Client: An arginine sits in a strand of this site, with valine and isoleucine side chains nearby. The target is an AIDA repeat-containing protein from Escherichia coli: EQGAANNILLTNGGVLTVESDTTSAKTQVNAGGREIVKTKATATGTTLTGGEQIIEGVANETTINDGGIQTVSANGEAIKTTINEGGTLTVNDNGKATDIIQNSGAALQTSTANGIEISGTHQYGTFSIAGNLATNVLLENGGNLLV

The starting binder is a nanobody: QVQLVESGGGLVQPGGSLRLSCAASGSDFRYIDYGWYRQAPGKQRELVAHIDWLGRTNYADSVKGRFTISRDNAKNTVYLQMNSLKPEDTAVYYCNEGNEGWRVSPSGVTYTYGSWGQGTQVTVSS

The predicted pose of the binder on its target:
């Protein structure tokens, strides 16, 4: 039987760990909360409002609001993350983040290191990082690109 | 089944230094927050220093500038460097894994409580 967690609310030090071959849906992560998505696990529809999400597996359709942080760890993949004002997306080495929507005031923190693949759209058009090349990247509100 | 083992305590003269270590096993150390707490005889346990998974730190006012918490993710170990020790620092020091919550696995959903070590004695005496 495959485990799943739906509609979990995380706050004040609460952690949800989604193990390999399991899933979570519609997790709400407020300040002090943390969702950890392990290798071969999938989280869909997580909302980060002051909380943190850490991805070794796959996260689909994550929304990052003010104070929220999504971190894509090695070999993790974020697909269709929306980053709103005050939110942060961090992509570490060998991380992938595709179909990202970077709204005004959203921070992207990453590098051009090998294995990083990022693509998405912000208010000035499409942007990408691949093959150690960054094109049309928008850095605001604490965003950072290490070359 | 997280286990935390503290070490590095001992007897030291005022003004001296000690380095405490907390070895963690059976956890996802890299993504978890840790703290050092202390309890002197007749007193309640108090937070000394806290470090989150990103390395951000917080200290009790009584130890700011003298104590430094750090972590080594490769060794699954948390440290407390204690400098300029005073008699009032005498206490049993405890390592704590403070996060708790749910773990979703193919076999089901389980709840995990935070963990404490057994403690290590620090005595500051002339």
């Amino acid at each position: 039987e495959q485990g799943a967690a739906n509609n979990i609310l995380l706050t004040n030090g609460g952690v949800l760990t989604v193990e390999s071959d399991t899933t979570s849906a519609k997790t709400q992560v407020n300040a002090g909360g943390r969702e950890i998505v392990k290798t071969k696990a999938t989280a869909t529809g997580t909302t980060l409002t002051g909380g943190e999400q850490i991805i070794e597996g796959v996260a689909n359709e994550t929304t990052i609001n003010d104070g929220g942080i999504q971190t894509v760890s090695a070999n993790g993949e974020a697909i269709k993350t929306t980053i709103n004002e005050g939110g942060t997306l961090t992509v570490n080495d060998n991380g992938k983040a595709t179909d990202i929507i970077q709204n005004s005031g959203a921070a992207l923190q990453t590098s051009t290191a090998n294995g990083i693949e990022i693509s998405g759209t912000h208010q000035y058009g499409t942007f990408s990082i691949a093959g150690n090349l960054a094109t049309n990247v928008l850095l605001e509100n604490g965003g950072n690109l290490l070359v | 089944q997280v286990q935390l083992v503290e070490s590095g305590g001992g007897l030291v003269q005022p003004g001296g230094s000690l380095r405490l270590s907390c070895a963690a096993s059976g956890s996802d150390f890299r993504y978890i927050d840790y703290g050092w707490y202390r309890q002197a005889p007749g007193k309640q346990r108090e937070l000394v220093a806290h470090i989150d998974w990103l390395g951000r730190t917080n200290y009790a006012d009584s130890v700011k500038g003298r104590f430094t918490i750090s972590r080594d993710n490769a060794k699954n170990t948390v440290y407390l460097q204690m400098n300029s020790l005073k008699p009032e620092d005498t206490a049993v020091y405890y390592c704590n894994e403070g996060n708790e919550g749910w773990r979703v696995s193919p076999s089901g959903v389980t709840y995990t409580y935070g963990s404490w070590g057994q403690g290590t004695q620090v005595t500051v005496s002339s």

Consultant: That is the target's Arg34. Numbering runs sequentially along each chain, without an antibody scheme. All structures and binding outcomes here are predictions, with no measured affinities behind them. We compare each design with the reference, the best so far.

Client: Take Tyr31Lys + Asp33Glu in the nanobody's CDR1. Tyr31 lies against the target's Ile36 and Ile54 and hydrogen-bonds to Arg34, Glu56 and Ser73. Asp33 pairs with Arg34.

Consultant: Predicted binding is far weaker, and no reliable complex emerges. Losing the ring over the isoleucines may hurt, as may lengthening the acid.

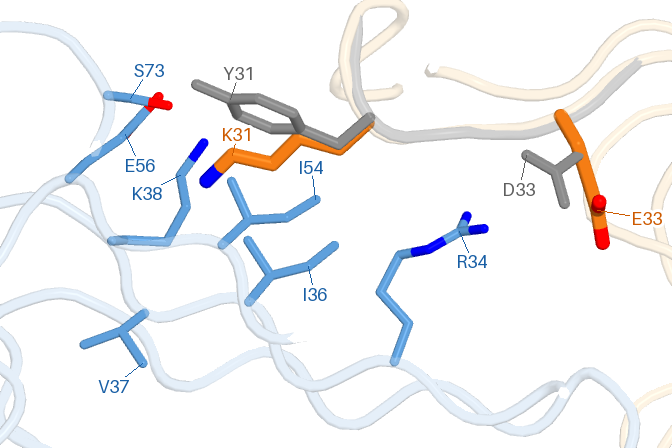
Tyr31Lys + Asp33Glu overlaid on the reference pose near target Arg34, Ile36 and Ile54, with old side chains gray, new ones orange and target residues blue. Only one of the repeated predictions is pictured each time, with dashes for its possible hydrogen bonds; the text counts only contacts that most of the models share.

Client: What about Ser105His in CDR3, where serine touches the target's Glu19?

Consultant: The score is essentially unchanged. Histidine also touches Glu19, while the binder's Arg103 stops packing there. We keep serine.

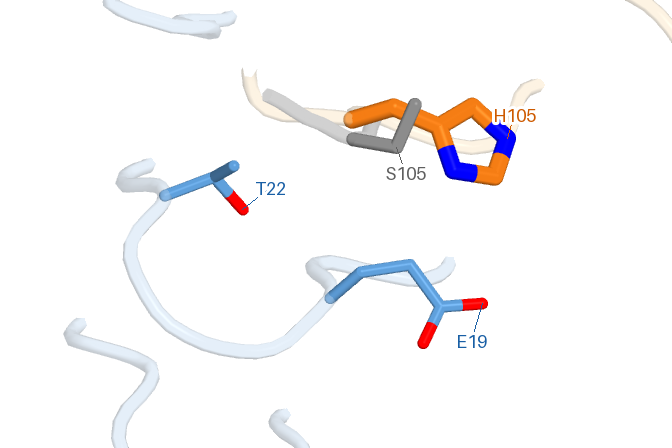
Ser105His beside target Glu19 and Thr22.

Client: And Ser107Gly? That CDR3 serine has no lasting target contact.

Consultant: It performs about equally in silico. Glycine makes no lasting contact either, and the reference stays.

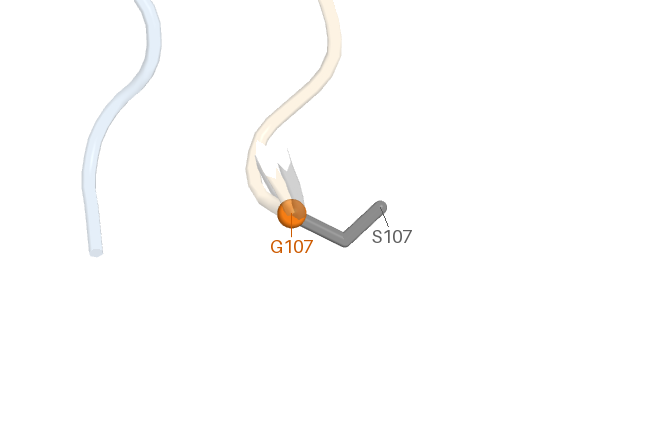
Ser107Gly, with no target residue close enough to draw.

Client: Consider Glu100Asp + Val104Thr + Ser105Thr. Glu100 pairs backbones with target Val15, and Val104 with Thr17 and Glu19. Val104 also packs against Gly3, Ala4 and Thr22, while Ser105 touches Glu19.

Consultant: This is predicted to weaken binding. Asp100 and Thr105 add backbone bonds to target Gly13 and Gly3. However, Thr104 exchanges Gly3 and Ala4 for Ala5, and binds Glu19's backbone through its hydroxyl instead. Disturbed strand pairing may outweigh the gains.

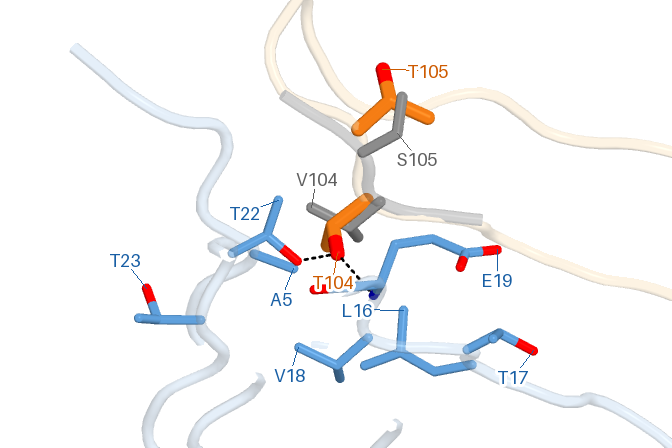
Val104Thr and Ser105Thr near target Ala5, Thr17, Glu19 and Thr22.

Client: Asp33Ser + Gly101Phe + Pro106Leu? Asp33 has its salt bridge to target Arg34, Gly101 grazes Val15, and Pro106 rests on Thr22.

Consultant: The design is far inferior by the score, without a dependable pose. The missing charge or the added bulk in CDR3 could be responsible.

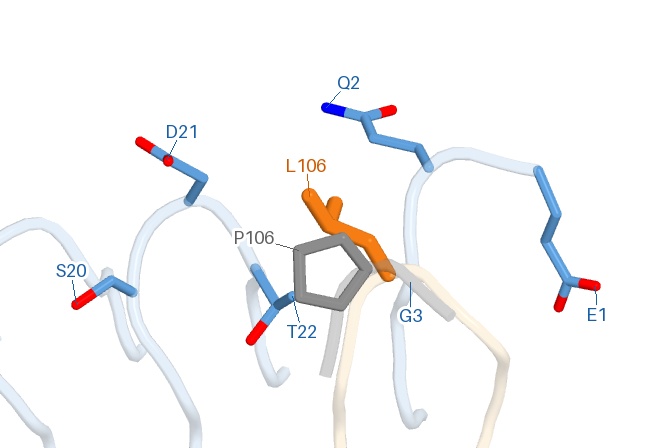
Pro106Leu near target Gln2, Gly3 and Thr22.

Client: How about Tyr31Val + Arg56Glu + Val104Pro? Tyr31 covers the target's isoleucines, Arg56 in CDR2 pairs with Glu52, and Val104 bonds to Thr17 and Glu19.

Consultant: It underperforms badly in silico, and its placement is uncertain. Proline lacks the amide hydrogen for strand pairing, glutamate could repel Glu52, and valine covers less than tyrosine. Any might contribute.

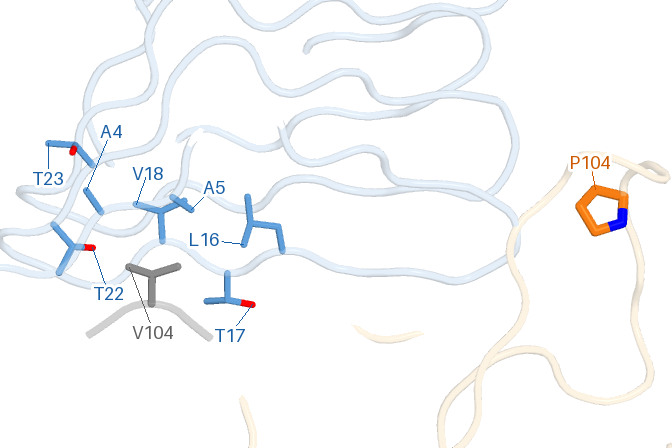
Val104Pro overlaid on the reference pose near target Ala4, Thr17 and Thr22.

Client: Asn99Tyr + Arg103Asp? Asn99 contacts target Val15, while Arg103 lies along Thr17 and forms a salt bridge with Glu19.

Consultant: The pair is predicted to bind much more weakly, with no trustworthy pose. Aspartate may repel Glu19, or tyrosine may crowd Val15.

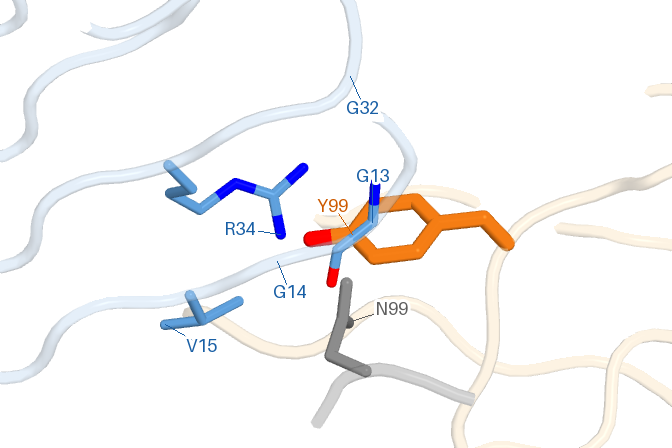
Asn99Tyr overlaid on the reference pose near target Gly13, Val15 and Arg34.

Client: Try Trp53Phe + Gly101Ala + Ser105His. Trp53 in CDR2 packs against target Arg34, Ile54 and Thr71 and hydrogen-bonds to Glu52. Gly101 skims Val15, and Ser105 meets Glu19.

Consultant: Predicted binding is stronger, making this the reference. Phe53 packs against Arg34, Glu52 and Ile54, while the other two keep similar contacts. His105 alone was neutral, and the contacts don't explain the gain.

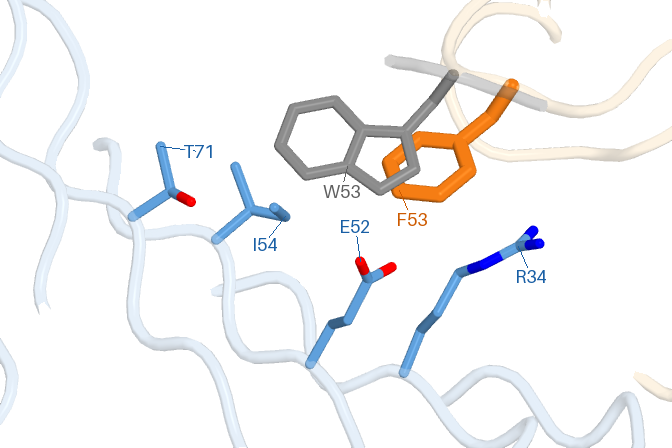
Trp53Phe among target Arg34, Glu52, Ile54 and Thr71.

Client: What does Leu54Lys do? The binder's Leu54, in CDR2, only brushes the target's Glu52.

Consultant: It is predicted to strengthen binding, and we carry it forward. Lys54 forms a salt bridge with Glu52, although the binder's Arg103 stops packing against Glu19. The mutation stands alone, and a charged partner likely suits that acid better than a hydrophobic one.

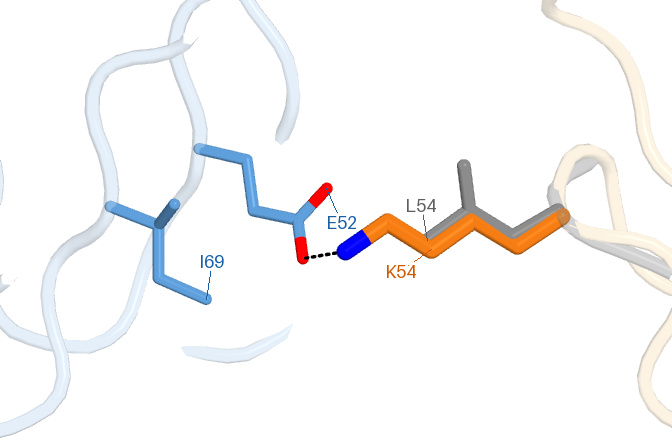
Leu54Lys beside target Glu52 and Ile69.

Client: Asp28Gly + Asn99Asp + Val104Ile? Asp28 in CDR1 pairs with target Lys38, and Asn99 touches Val15 and bonds to Gly13's backbone. Val104 sits against Gly3, Ala4 and Thr22.

Consultant: Binding is predicted to be far weaker, and no convincing complex forms. A salt bridge goes, aspartate cannot donate a side-chain hydrogen bond as asparagine can, and isoleucine may fit poorly. We cannot separate these effects.

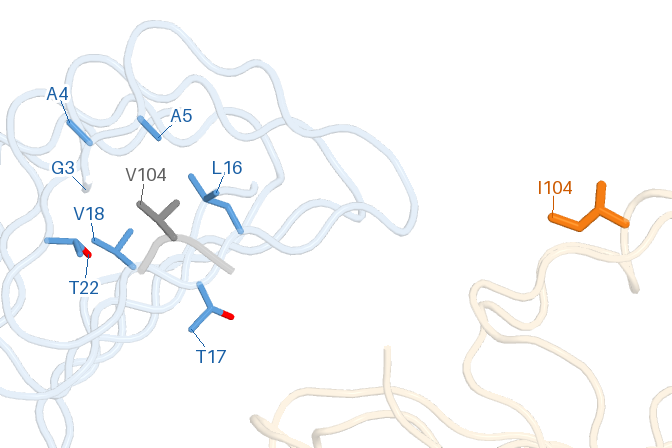
Val104Ile overlaid on the reference pose near target Gly3, Ala4 and Thr22.

Client: Tyr31Trp + Ser107Gly? Tyr31 covers target Ile36 and Ile54 and bonds to Arg34 and Glu56, while Ser107 has no steady partner.

Consultant: That underperforms in silico. Trp31 keeps the isoleucines and Arg34 but loses the Glu56 bond, and the binder's Phe53 leaves Ile54. Since Gly107 was neutral earlier, the larger ring is the likelier cause.

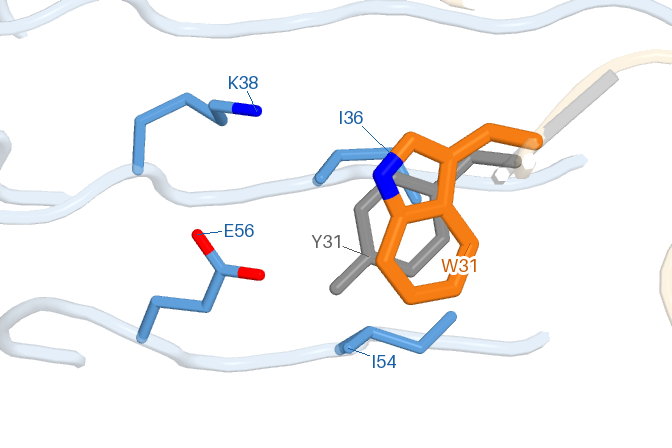
Tyr31Trp near target Ile36, Lys38, Ile54 and Glu56.

Client: And Ile32Leu + Phe53Trp + Ser107Gly? Ile32 in CDR1 grazes target Arg34, Phe53 packs against Arg34, Glu52 and Ile54, and Ser107 remains unengaged.

Consultant: This design is superior by the score and becomes the reference. Leu32 reaches Val15, Trp53 retains phenylalanine's partners, and Gly107 stays free. The binder's Trp102 gains target Ile8 and Leu16, while His105 loses Glu19. Extra hydrophobic burial may explain the result, though no mutation is isolated.

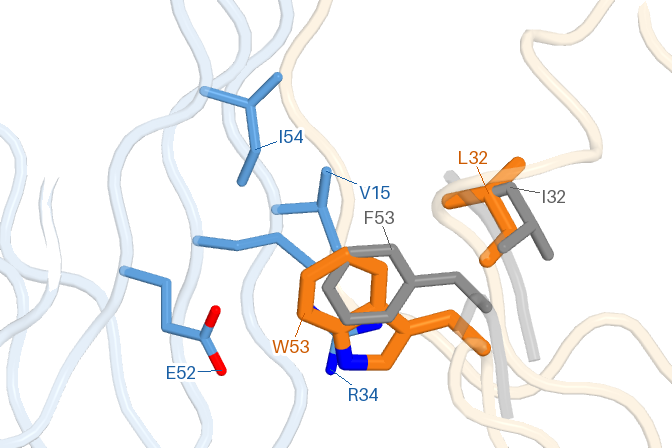
Phe53Trp and Ile32Leu near target Val15, Arg34, Glu52 and Ile54.

Client: Leu32Phe + Pro106Ala? Leu32 lies against target Val15, and Pro106 against Thr22.

Consultant: It is predicted to bind more tightly, so both mutations stay. Phe32 keeps Val15, while Ala106 only skims Gln2, Gly3 and Thr22. The binder's His105 gains a backbone bond to Gly3, and Arg103 loses its Glu19 salt bridge. Removing proline may let the loop settle, or phenylalanine may pack better.

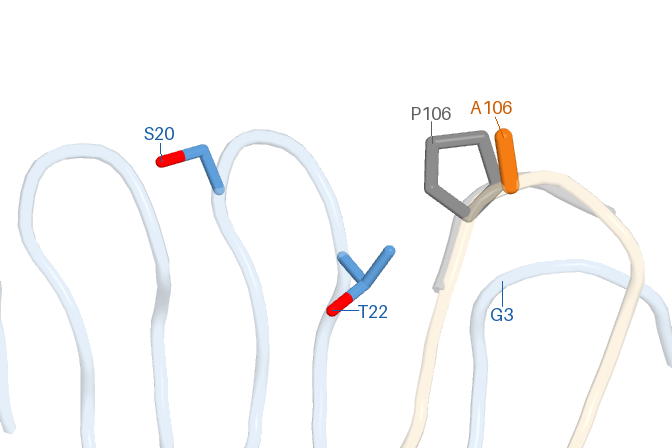
Pro106Ala near target Gly3, Ser20 and Thr22.

Client: What of Tyr31Ser + Gly108Arg? Tyr31 covers target Ile36 and Ile54, with a backbone bond to Arg34. Gly108 in CDR3 lightly touches Gln2 and Gly3.

Consultant: These are predicted to weaken binding greatly, leaving the pose unresolved. Serine probably exposes the isoleucines, and arginine could crowd the target's N-terminal end.

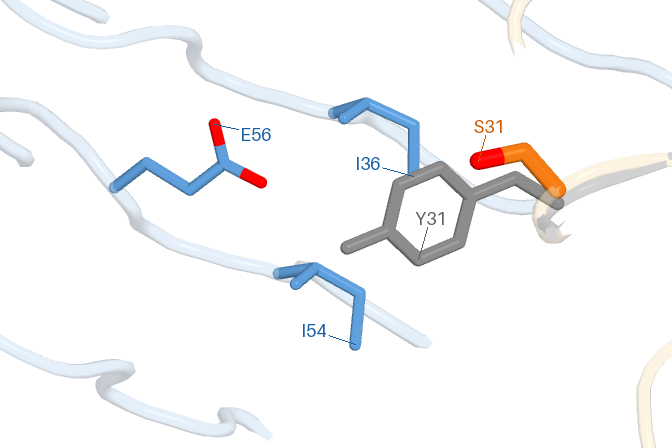
Tyr31Ser overlaid on the reference pose near target Ile36, Ile54 and Glu56.

Client: Arg30Ser + Tyr31Asn? Arg30 in CDR1 pairs with target Glu56, close to the like charge of Lys38. Tyr31 has the same partners as before.

Consultant: The design is inferior by the score. Ser30 makes no lasting contact, and Asn31 retains Arg34 and Ile36 but loses Ile54. The binder's Glu100 also drops its backbone bond to Gly13. The lost salt bridge and reduced packing plausibly both matter.

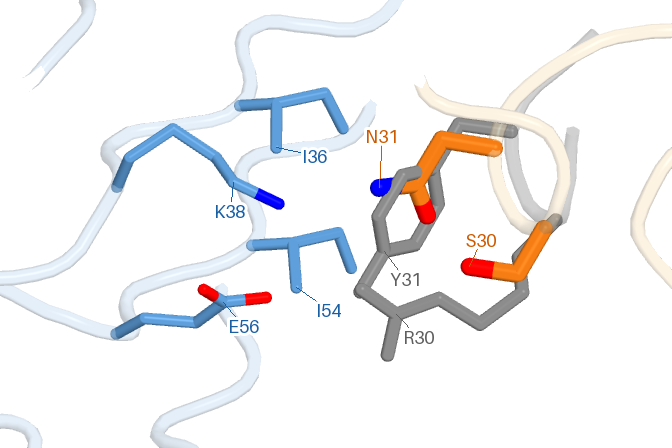
Tyr31Asn and Arg30Ser near target Ile36, Lys38, Ile54 and Glu56.

Client: And Arg30Tyr + Tyr31His + Asp33Trp? Arg30 pairs with target Glu56, Tyr31 covers the isoleucines, and Asp33 pairs with Arg34.

Consultant: Predicted binding is much weaker, with no credible pose. Removing the partners for two salt bridges while adding bulk probably disrupts CDR1's fit.

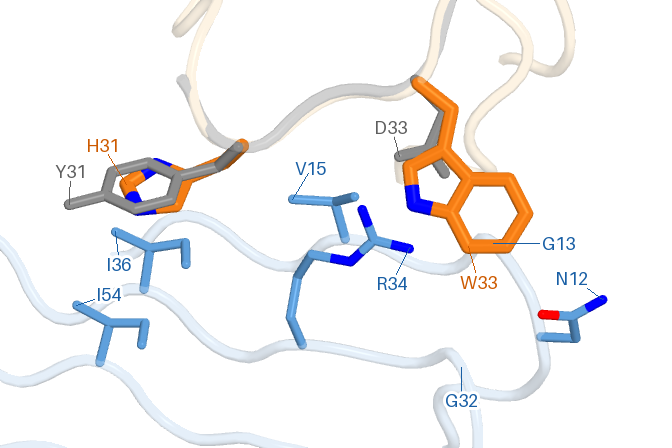
Tyr31His and Asp33Trp overlaid on the reference pose near target Val15, Arg34, Ile36 and Ile54.

Client: Which design is best overall?

Consultant: The one carrying Ile32Phe + Leu54Lys + Gly101Ala + Ser105His + Pro106Ala + Ser107Gly relative to the start. It far outperforms the starting nanobody in silico, with a confidently modelled interface. Its sequence is: QVQLVESGGGLVQPGGSLRLSCAASGSDFRYFDYGWYRQAPGKQRELVAHIDWKGRTNYADSVKGRFTISRDNAKNTVYLQMNSLKPEDTAVYYCNEGNEAWRVHAGGVTYTYGSWGQGTQVTVSS

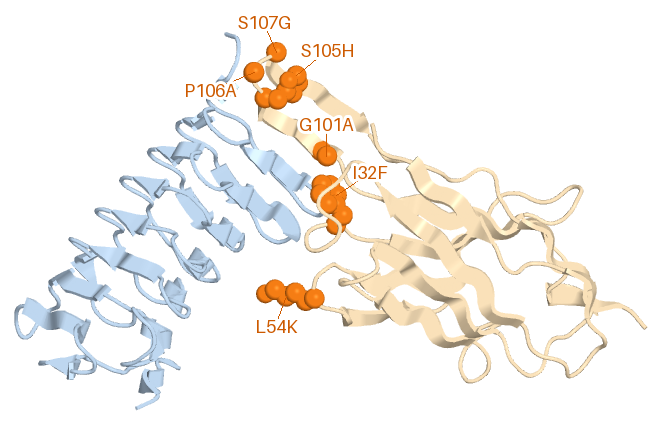
The final complex, target pale blue and binder pale orange, with side chains that differ from the start as orange spheres.

Client: So what does this target want from a binder?

Consultant: The predictions favor a CDR3 that pairs like a strand with the target's Gly13, Val15, Thr17 and Glu19, through the backbones of binder residues 100, 102 and 104. Compact, hydrophobic Val104 fits against Gly3, Ala4 and Thr22. Trp102, never mutated here, covers Ile8, Leu10 and Leu16, and Asn99 bonds to Gly13.

They also favor binder Tyr31 over the target's Ile36 and Ile54, a hydrophobic residue at 32 against Val15, and an aromatic at 53 against Arg34. Around these go complementary charges: binder Asp33 for Arg34, Asp28 for Lys38, Arg30 for Glu56 and, best supported, Lys54 for Glu52. Positions 105 and 107 appear tolerant.

The predictions argue against replacing Tyr31, Asp33 or Val104, and against placing acids opposite the target's Glu19 or Glu52. Those mutations always come with others, so each individual warning remains an inference.